# Fitting a nanobody to an acidic site on a DUF2185 protein

This site asked a binder to handle two kinds of chemistry side by side: carboxylates, which are costly to pull out of water, and exposed aromatic and aliphatic side chains. The target was a DUF2185 domain-containing protein from Chitinophaga, and the binder was a nanobody (VHH). All structures and outcomes were computed, with nothing measured in a lab.

Target sequence: MNVAVFTTRYVYREGKPILYVFHHDEDGAWEFIGSDKSVNETDYMIIALEEIIKLDPSVLELADLPLGWAAYRDRTDAPWNLYLME

Starting nanobody: QVQLVESGGGLVQAGGSLRLSCTASGRTSSISRIAWFRQAPGKERDRVSAIALLTGGTWYHDSVKGRFTISRDNAKNTVYLQMNSLKPEDTAVYYCAARLFNYIPVGGVYAYWGQGTQVTVSS

Computed backbone of the complex, before any changes:
């Protein structure tokens, strides 16, 4: 069964790097985004988690990221920095 | 540019109910999540409840589960916090706050905050 996740057209269609990952405690949603400053709903896409993993397998390092936590990195070859969303 | 305005605070007896409203204006299509926070004097600000606007998913702090309900009216750009079975320990200033789509947190997850509304629960 495919897990649906949120990302942006910049990540999925334009190949921008994934720099932020969110595991939201409101709905259990996973969100994978880059550094783009767009804040519009229309930039968001719902895709299968498999597609994110194909784009960047390093997100597998975050498999145990708890609900309400996020991860950030400066670039795709940097370590993830985990933090509690407030 | 988003503005949030709270209303509905006041004085109520223990066991009573209040309904808080958070009305958003400006670039409301940019808002991904709304949360209610509260802060009592001398205490840290705590998240009370939150709603994800795309999915309708909701979150509640354990201290309010079963008593408080967050909901929304998209036509009015308004999020509500229905507070039932109020206790004196619920006394605080209540704030609504908004997170935007694709928000990159510098200093916090919520970019916009209301002015706050006082809730006082007397014994």
């Amino acid at each position: 069964m495919n897990v649906a996740v949120f990302t942006t057209r910049y990540v999925y269609r334009e190949g921008k790097p994934i720099l932020y990952v969110f595991h939201h405690d409101e709905d259990g949603a996973w969100e994978f985004i880059g550094s783009d400053k767009s804040v519009n709903e229309t930039d968001y896409m719902i895709i299968a988690l498999e597609e994110i993993i194909k784009l960047d397998p390093s997100v597998l390092e975050l498999a145990d990221l708890p609900l309400g936590w996020a991860a950030y990195r400066d670039r795709t070859d940097a370590p993830w920095n985990l933090y509690l969303m407030e | 540019q988003v503005q949030l305005v709270e209303s509905g605070g006041g004085l109520v007896q223990a066991g009573g109910s209040l309904r808080l409203s958070c009305t958003a204006s400006g670039r409301t299509s940019s808002i991904s999540r709304i949360a209610w926070f509260r802060q009592a004097p001398g205490k840290e600000r705590d998240r009370v409840s939150a709603i994800a606007l795309l999915t309708g998913g909701t979150w509640y702090h354990d201290s309010v589960k079963g008593r408080f309900t967050i909901s929304r009216d998209n036509a009015k750009n308004t999020v509500y916090l229905q507070m039932n079975s109020l206790k004196p320990e619920d006394t605080a200033v209540y704030y609504c706050a908004a997170r935007l789509f694709n928000y990159i947190p510098v200093g916090g997850v919520y970019a916009y905050w209301g002015q706050g509304t006082q809730v006082t629960v007397s014994s």

Numbering runs sequentially along each chain, not by an antibody scheme. Each variant was made from, and compared with, the best design so far, called the baseline.

## 1. N102G

In the model, N102G appeared to improve binding, and it entered the baseline. The CDR3 asparagine had rested against target Ile33, Val39 and Tyr44 and hydrogen-bonded to the backbone of target Asp36. Glycine kept only a backbone hydrogen bond to target Tyr44, while binder Pro105 gained contact with target Phe22. Glycine's conformational freedom may have let the loop settle better.

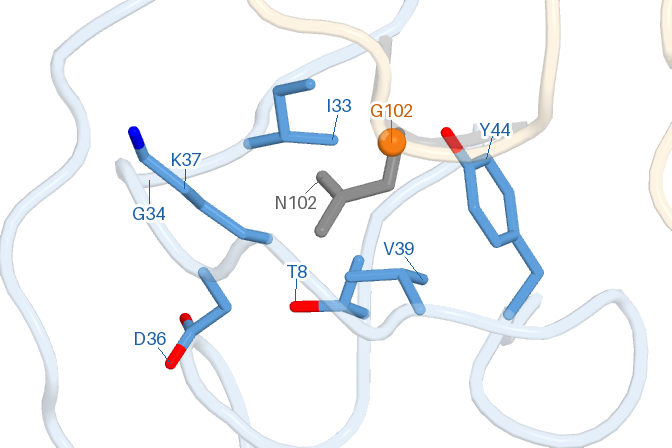
N102G near target Ile33, Asp36, Val39 and Tyr44, with the old side chain in gray, the new residue in orange and target residues in blue. Only one of the repeated predictions is pictured each time, with dashes for its possible hydrogen bonds; the text follows the consensus of the predictions, so the two can differ.

## 2. R33N and T58S

R33N with T58S lowered predicted affinity sharply, and the pair was dropped. In CDR1, Arg33 had formed salt bridges with target Glu26 and Asp27 and had both packed against and hydrogen-bonded to target His24. Asparagine managed only a hydrogen bond to target Glu26. Ser58 in CDR2 preserved threonine's backbone bond to that glutamate, so losing the arginine was the likelier cause.

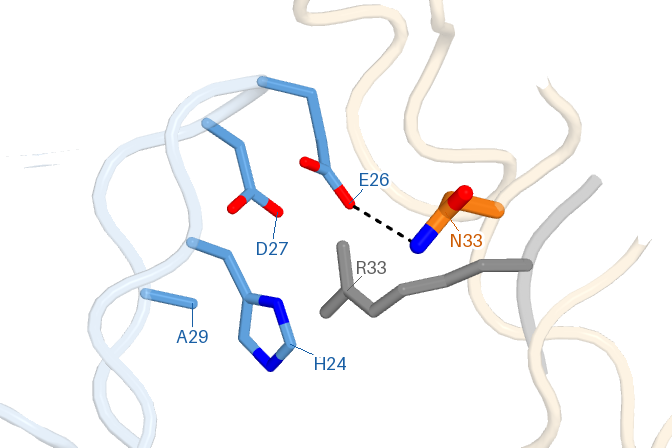
R33N beside target His24, Glu26 and Asp27.

## 3. I51K and A52K

Under I51K and A52K, both in CDR2, modelled binding was worse, and the baseline stood. Lys51 lost isoleucine's marginal contact with target Glu26. Where alanine had only grazed the acidic loop, Lys52 lay against target His24, Glu26 and Asp27, forming a salt bridge with the last. Binder Arg33 lost its own bridge to that aspartate, suggesting that the added charge competed with an existing partner.

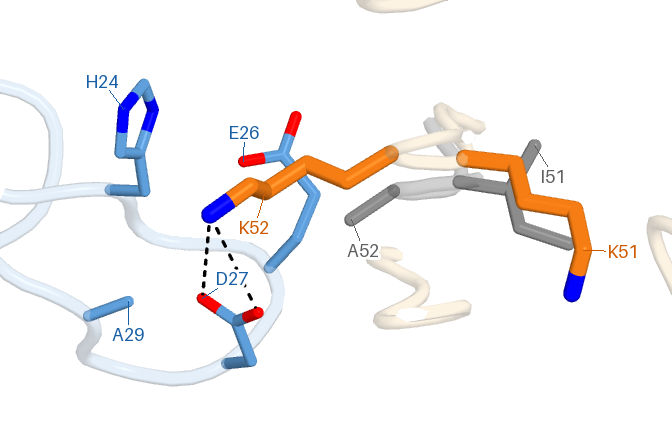
I51K and A52K with target His24, Glu26 and Asp27.

## 4. F101D

The model indicated that F101D left the nanobody far worse at binding, so it was discarded. Phe101 in CDR3 had lain against target Asn40, Glu41 and Tyr44. The variant could not be placed reliably, leaving its contacts unknown. Replacing a nonpolar ring with a carboxylate beside a glutamate plausibly cost packing and added repulsion.

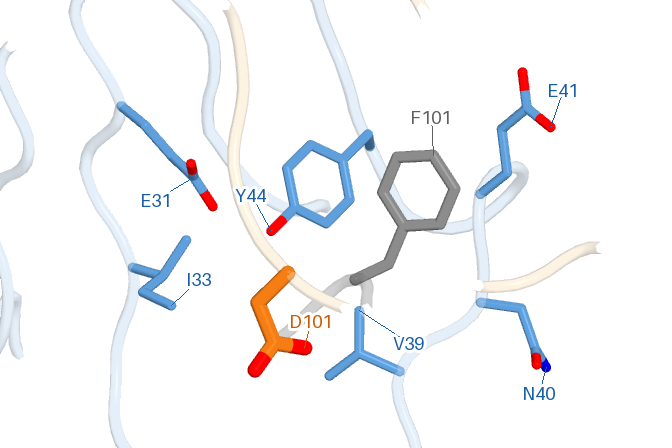
F101D, laid onto the earlier design's pose, near target Asn40, Glu41 and Tyr44.

## 5. G102S and Y110Q

Per the model, G102S with Y110Q probably lowered affinity, and neither CDR3 substitution was kept. Ser102 retained the backbone bond to target Tyr44, while Gln110 lost tyrosine's faint contacts with target Glu26 and Glu86. Binder Arg99 also lost its salt bridge to target Glu31, and binder Val109 left target Met85. Either substitution could have shifted the loop.

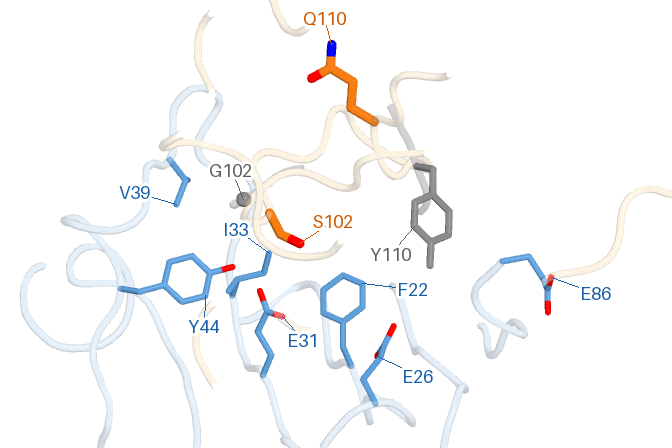
G102S and Y110Q with target Glu26, Glu31, Tyr44 and Glu86.

## 6. A52P and V106A

With A52P and V106A, computed binding was better, and both joined the baseline. Pro52 packed against target Glu26 and Asp27, which alanine had scarcely reached, whereas CDR3 position 106 made no stable contact before or after. Target Glu26 gained packing from framework Arg47 and a hydrogen bond from binder Tyr110, although binder Arg33 and Thr58 lost hydrogen bonds. Proline may have filled space without adding a competing charge, but its effect was not isolated.

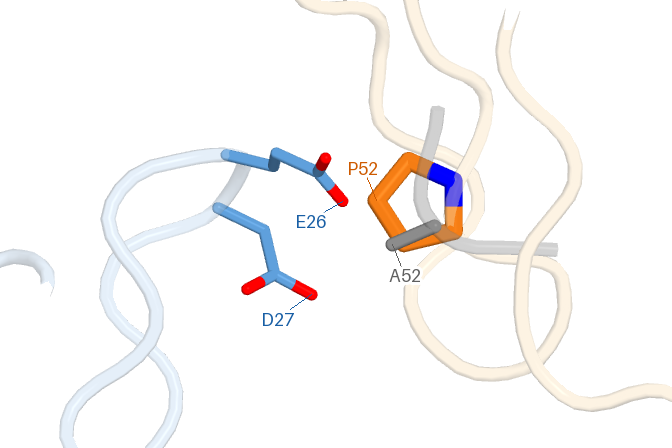
A52P beside target Glu26 and Asp27.

## 7. S30N and V109Q

In the model, S30N with V109Q seemed to make a better binder, and both were carried forward. Asn30 in CDR1 hydrogen-bonded to target Asn40, as serine had. Gln109 in CDR3 kept valine's contact with target Met85 and also reached target Glu86, bonding to its backbone. This added hold on the end of the target chain may have helped, even as binder Arg99 lost its salt bridge to target Glu31.

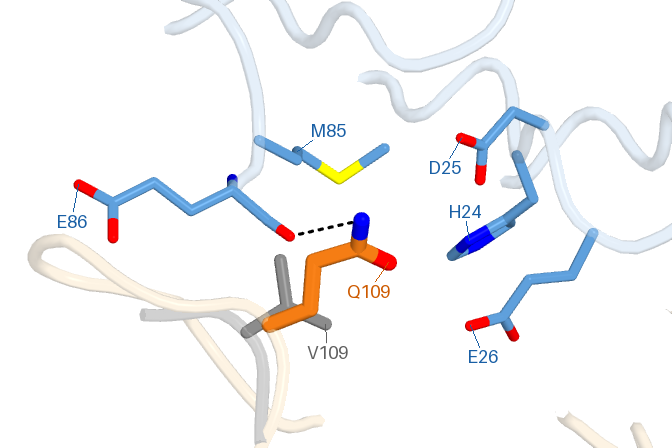
V109Q with target Met85 and Glu86.

## 8. P105G and G108K

P105G with G108K probably raised affinity, according to the model, and the variant became the baseline. Gly105 gave up proline's contact with target Phe22, and Lys108, like the glycine before it, only brushed target Glu86. The gains lay elsewhere in CDR3: Arg99 met target His24, Ile104 met target Ser35, and Gly107 formed a backbone-to-backbone hydrogen bond with target Glu86. The pair presumably worked by reshaping the loop.

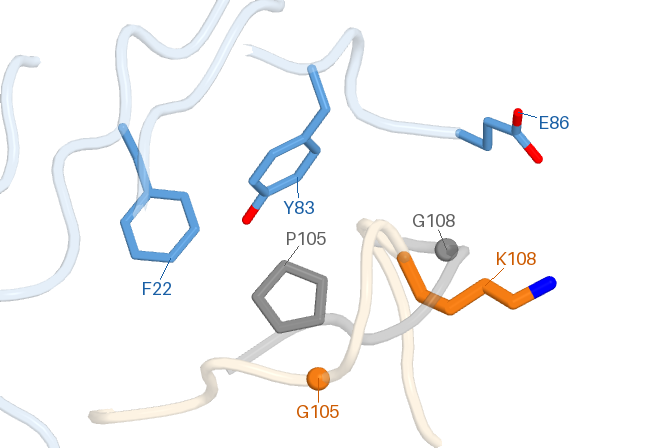
P105G and G108K with target Phe22, Tyr83 and Glu86.

## 9. F101V

Under F101V, predicted binding was essentially unaffected, and phenylalanine stayed. Valine still touched target Asn40 and Tyr44 but traded target Glu41 for Val39. Binder Gly102 lost its backbone bond to target Tyr44, while binder Asn30 and Leu54 gained contacts nearby. A smaller nonpolar side chain apparently sufficed, perhaps because its neighbours compensated.

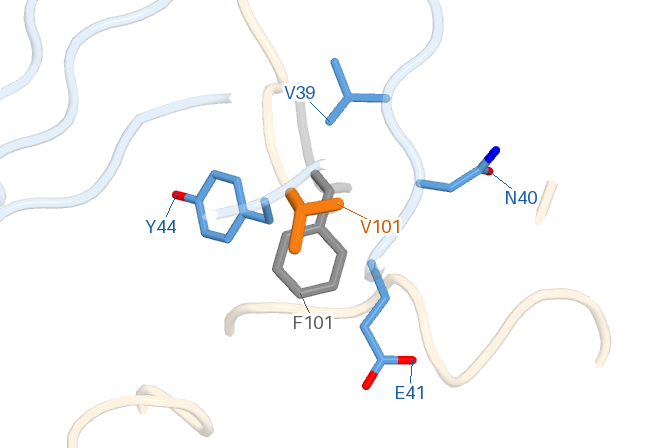
F101V among target Val39, Asn40, Glu41 and Tyr44.

## 10. R33G

In the model, R33G left the nanobody much poorer at binding, and it was rejected. Glycine made no lasting contact, forfeiting the packing against target His24 and the salt bridges to target Glu26 and Asp27. A new hydrogen bond from binder Arg99 to target His24 did not make up for this. Made alone, the substitution showed the arginine's importance, most likely as a counter-charge to the acidic loop.

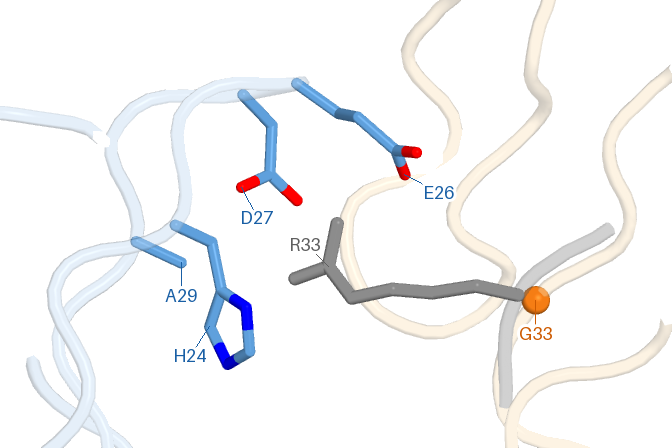
R33G with target His24, Glu26 and Asp27.

## 11. F101Y

Per the model, F101Y probably did little to affinity, and the baseline was unchanged. Tyrosine kept the ring's contacts with target Asn40, Glu41 and Tyr44 and added target Val39. Its hydroxyl gained no hydrogen bond to the target, consistent with the two rings doing the same job.

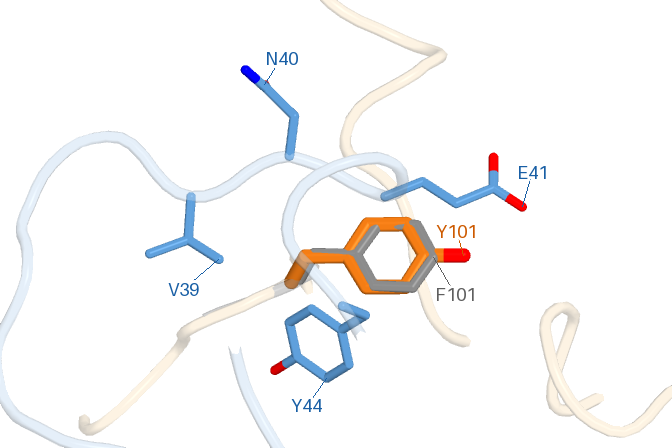
F101Y among target Val39, Asn40, Glu41 and Tyr44.

## 12. G107V

With G107V, computed binding was about the same, so glycine remained. Valine preserved the backbone bond to target Glu86 and added packing against that residue and target Tyr83. There was evidently room for a side chain, but the extra contact brought no clear benefit.

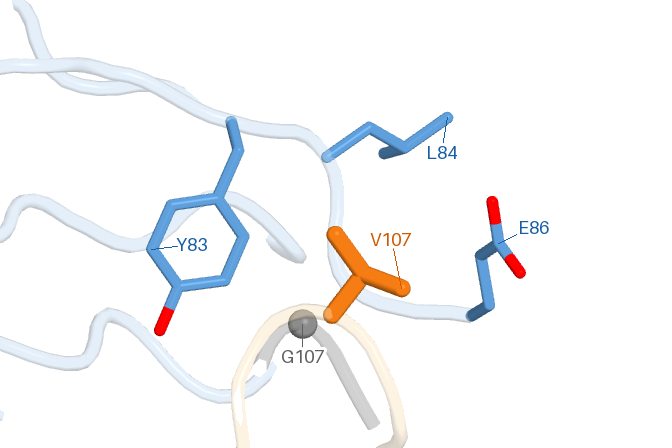
G107V beside target Tyr83, Leu84 and Glu86.

## 13. F101N and G107I

F101N with G107I appeared to weaken modelled binding greatly, and both were dropped. Asn101 touched target Val39 and Tyr44 but no longer target Asn40 or Glu41, and Ile107 lost the backbone bond to target Glu86. Hydrogen bonds from binder Asn30 and Gly102 also disappeared. A small polar residue at 101 may have been unsuitable, as with aspartate, but the bulk of isoleucine could also have contributed.

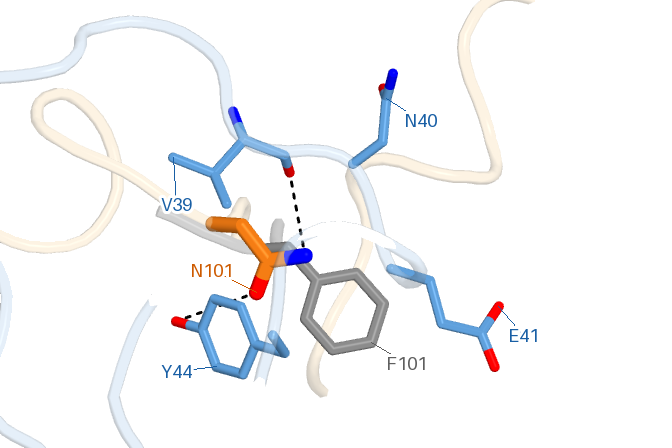
F101N among target Val39, Asn40, Glu41 and Tyr44.

## 14. K108L and Y110V

K108L with Y110V cut predicted affinity steeply, and the baseline held. Lys108 had only skimmed target Glu86, whereas Tyr110 had packed against and hydrogen-bonded to target Glu26. No trustworthy arrangement emerged for the variant. Valine cannot make that side-chain bond, and leucine removed a positive charge near an acidic surface, so either might have mattered.

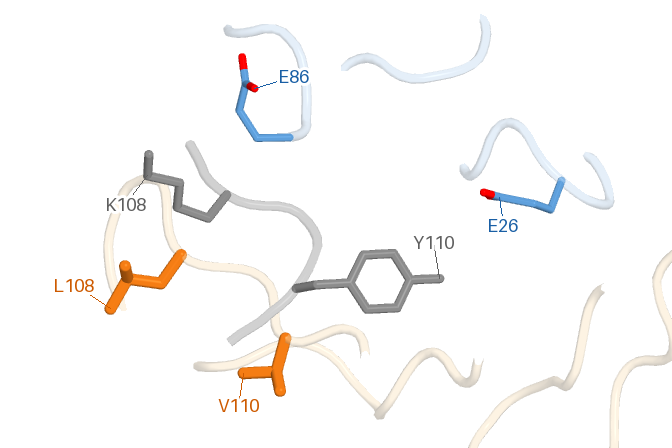
K108L and Y110V with target Glu26 and Glu86.

## 15. N30S and P52A

Under N30S and P52A, which restored two starting residues, modelled binding was far worse, so Asn30 and Pro52 stayed. Ser30 lost the hydrogen bond to target Asn40, and Ala52 hardly reached target Glu26 and Asp27. Binder Arg33 and Thr58 regained hydrogen bonds, but binder Arg47, Arg99 and Ile104 each lost packing. At least one of the replaced residues therefore seemed important.

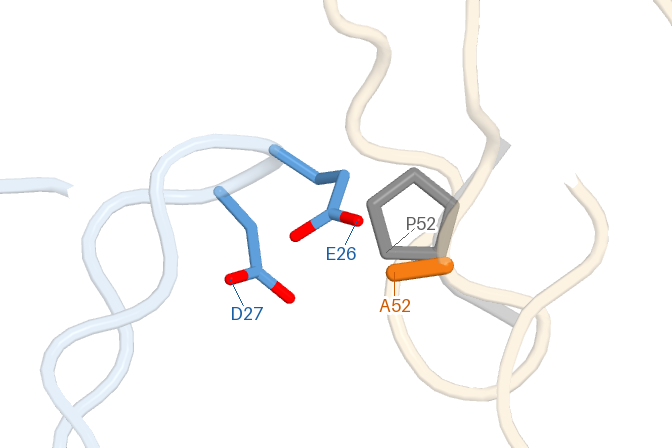
P52A beside target Glu26 and Asp27.

## 16. R33P and L54K

In the model, R33P with L54K made a much worse binder, and neither was kept. Arg33 had paired with the acidic loop, and Leu54 in CDR2 had leaned on target Phe6 and Glu41. The variant's placement was too uncertain to assign contacts. Loss of the arginine could have explained the result alone, leaving the effect of Lys54 unresolved.

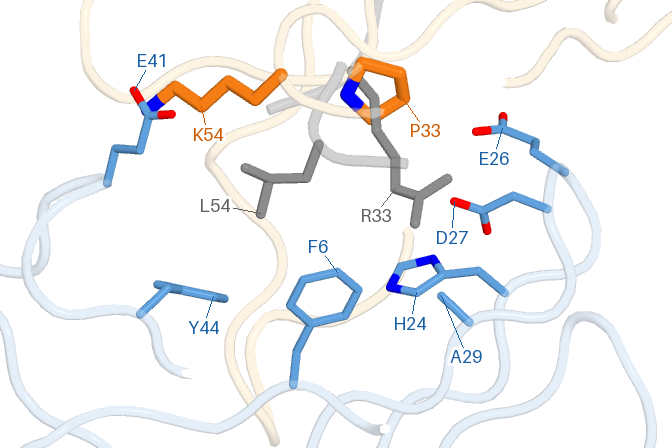
R33P and L54K, laid onto the earlier design's pose, near target Phe6, His24, Glu26, Asp27 and Glu41.

## The best design and what the target favored

Variant 8 was the best overall and was predicted to bind far better than the start, with a confidently modelled interface. It carried S30N, A52P, N102G, P105G, V106A, G108K and V109Q.

Final nanobody: QVQLVESGGGLVQAGGSLRLSCTASGRTSNISRIAWFRQAPGKERDRVSAIPLLTGGTWYHDSVKGRFTISRDNAKNTVYLQMNSLKPEDTAVYYCAARLFGYIGAGKQYAYWGQGTQVTVSS

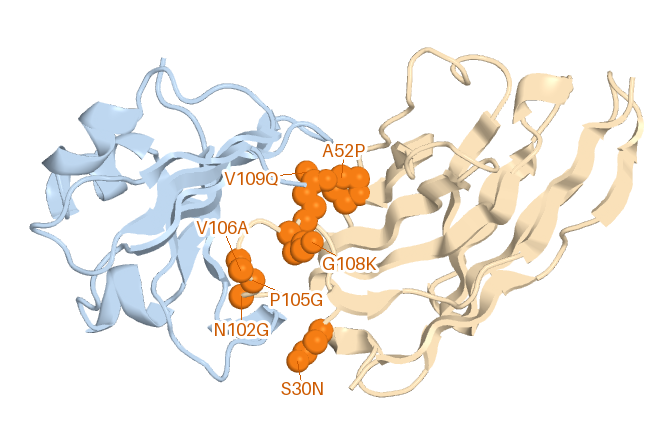
The whole final complex, with the target in pale blue, the binder in pale orange and side chains that differ from the start as orange spheres.

At the target's acidic loop, Asp25 to Asp27, the predictions favored well-placed positive charge. Binder Arg33 was central, as every variant lacking it fared far worse. Binder Arg47, never varied, supplied further salt bridges, while binder Pro52 added packing and Tyr110 a hydrogen bond.

Against target Asn40, Glu41 and Tyr44, they favored a hydrophobic or aromatic residue at binder position 101, with phenylalanine, tyrosine and valine about equal, followed by glycine at 102. The best design also held target Asn40 through binder Asn30, and target Glu86 through the backbones of binder Gly107 and Gln109, though these bonds were not tested in isolation.

The predictions argued against removing binder Arg33, crowding it with lysines at 51 and 52, or putting aspartate, and possibly asparagine, at 101. Both variants that replaced binder Tyr110 also lost ground, each alongside another substitution. Added contact alone was a poor guide: in CDR3, the predictions sometimes favored removing a side chain, perhaps because the rest of the loop could then fit.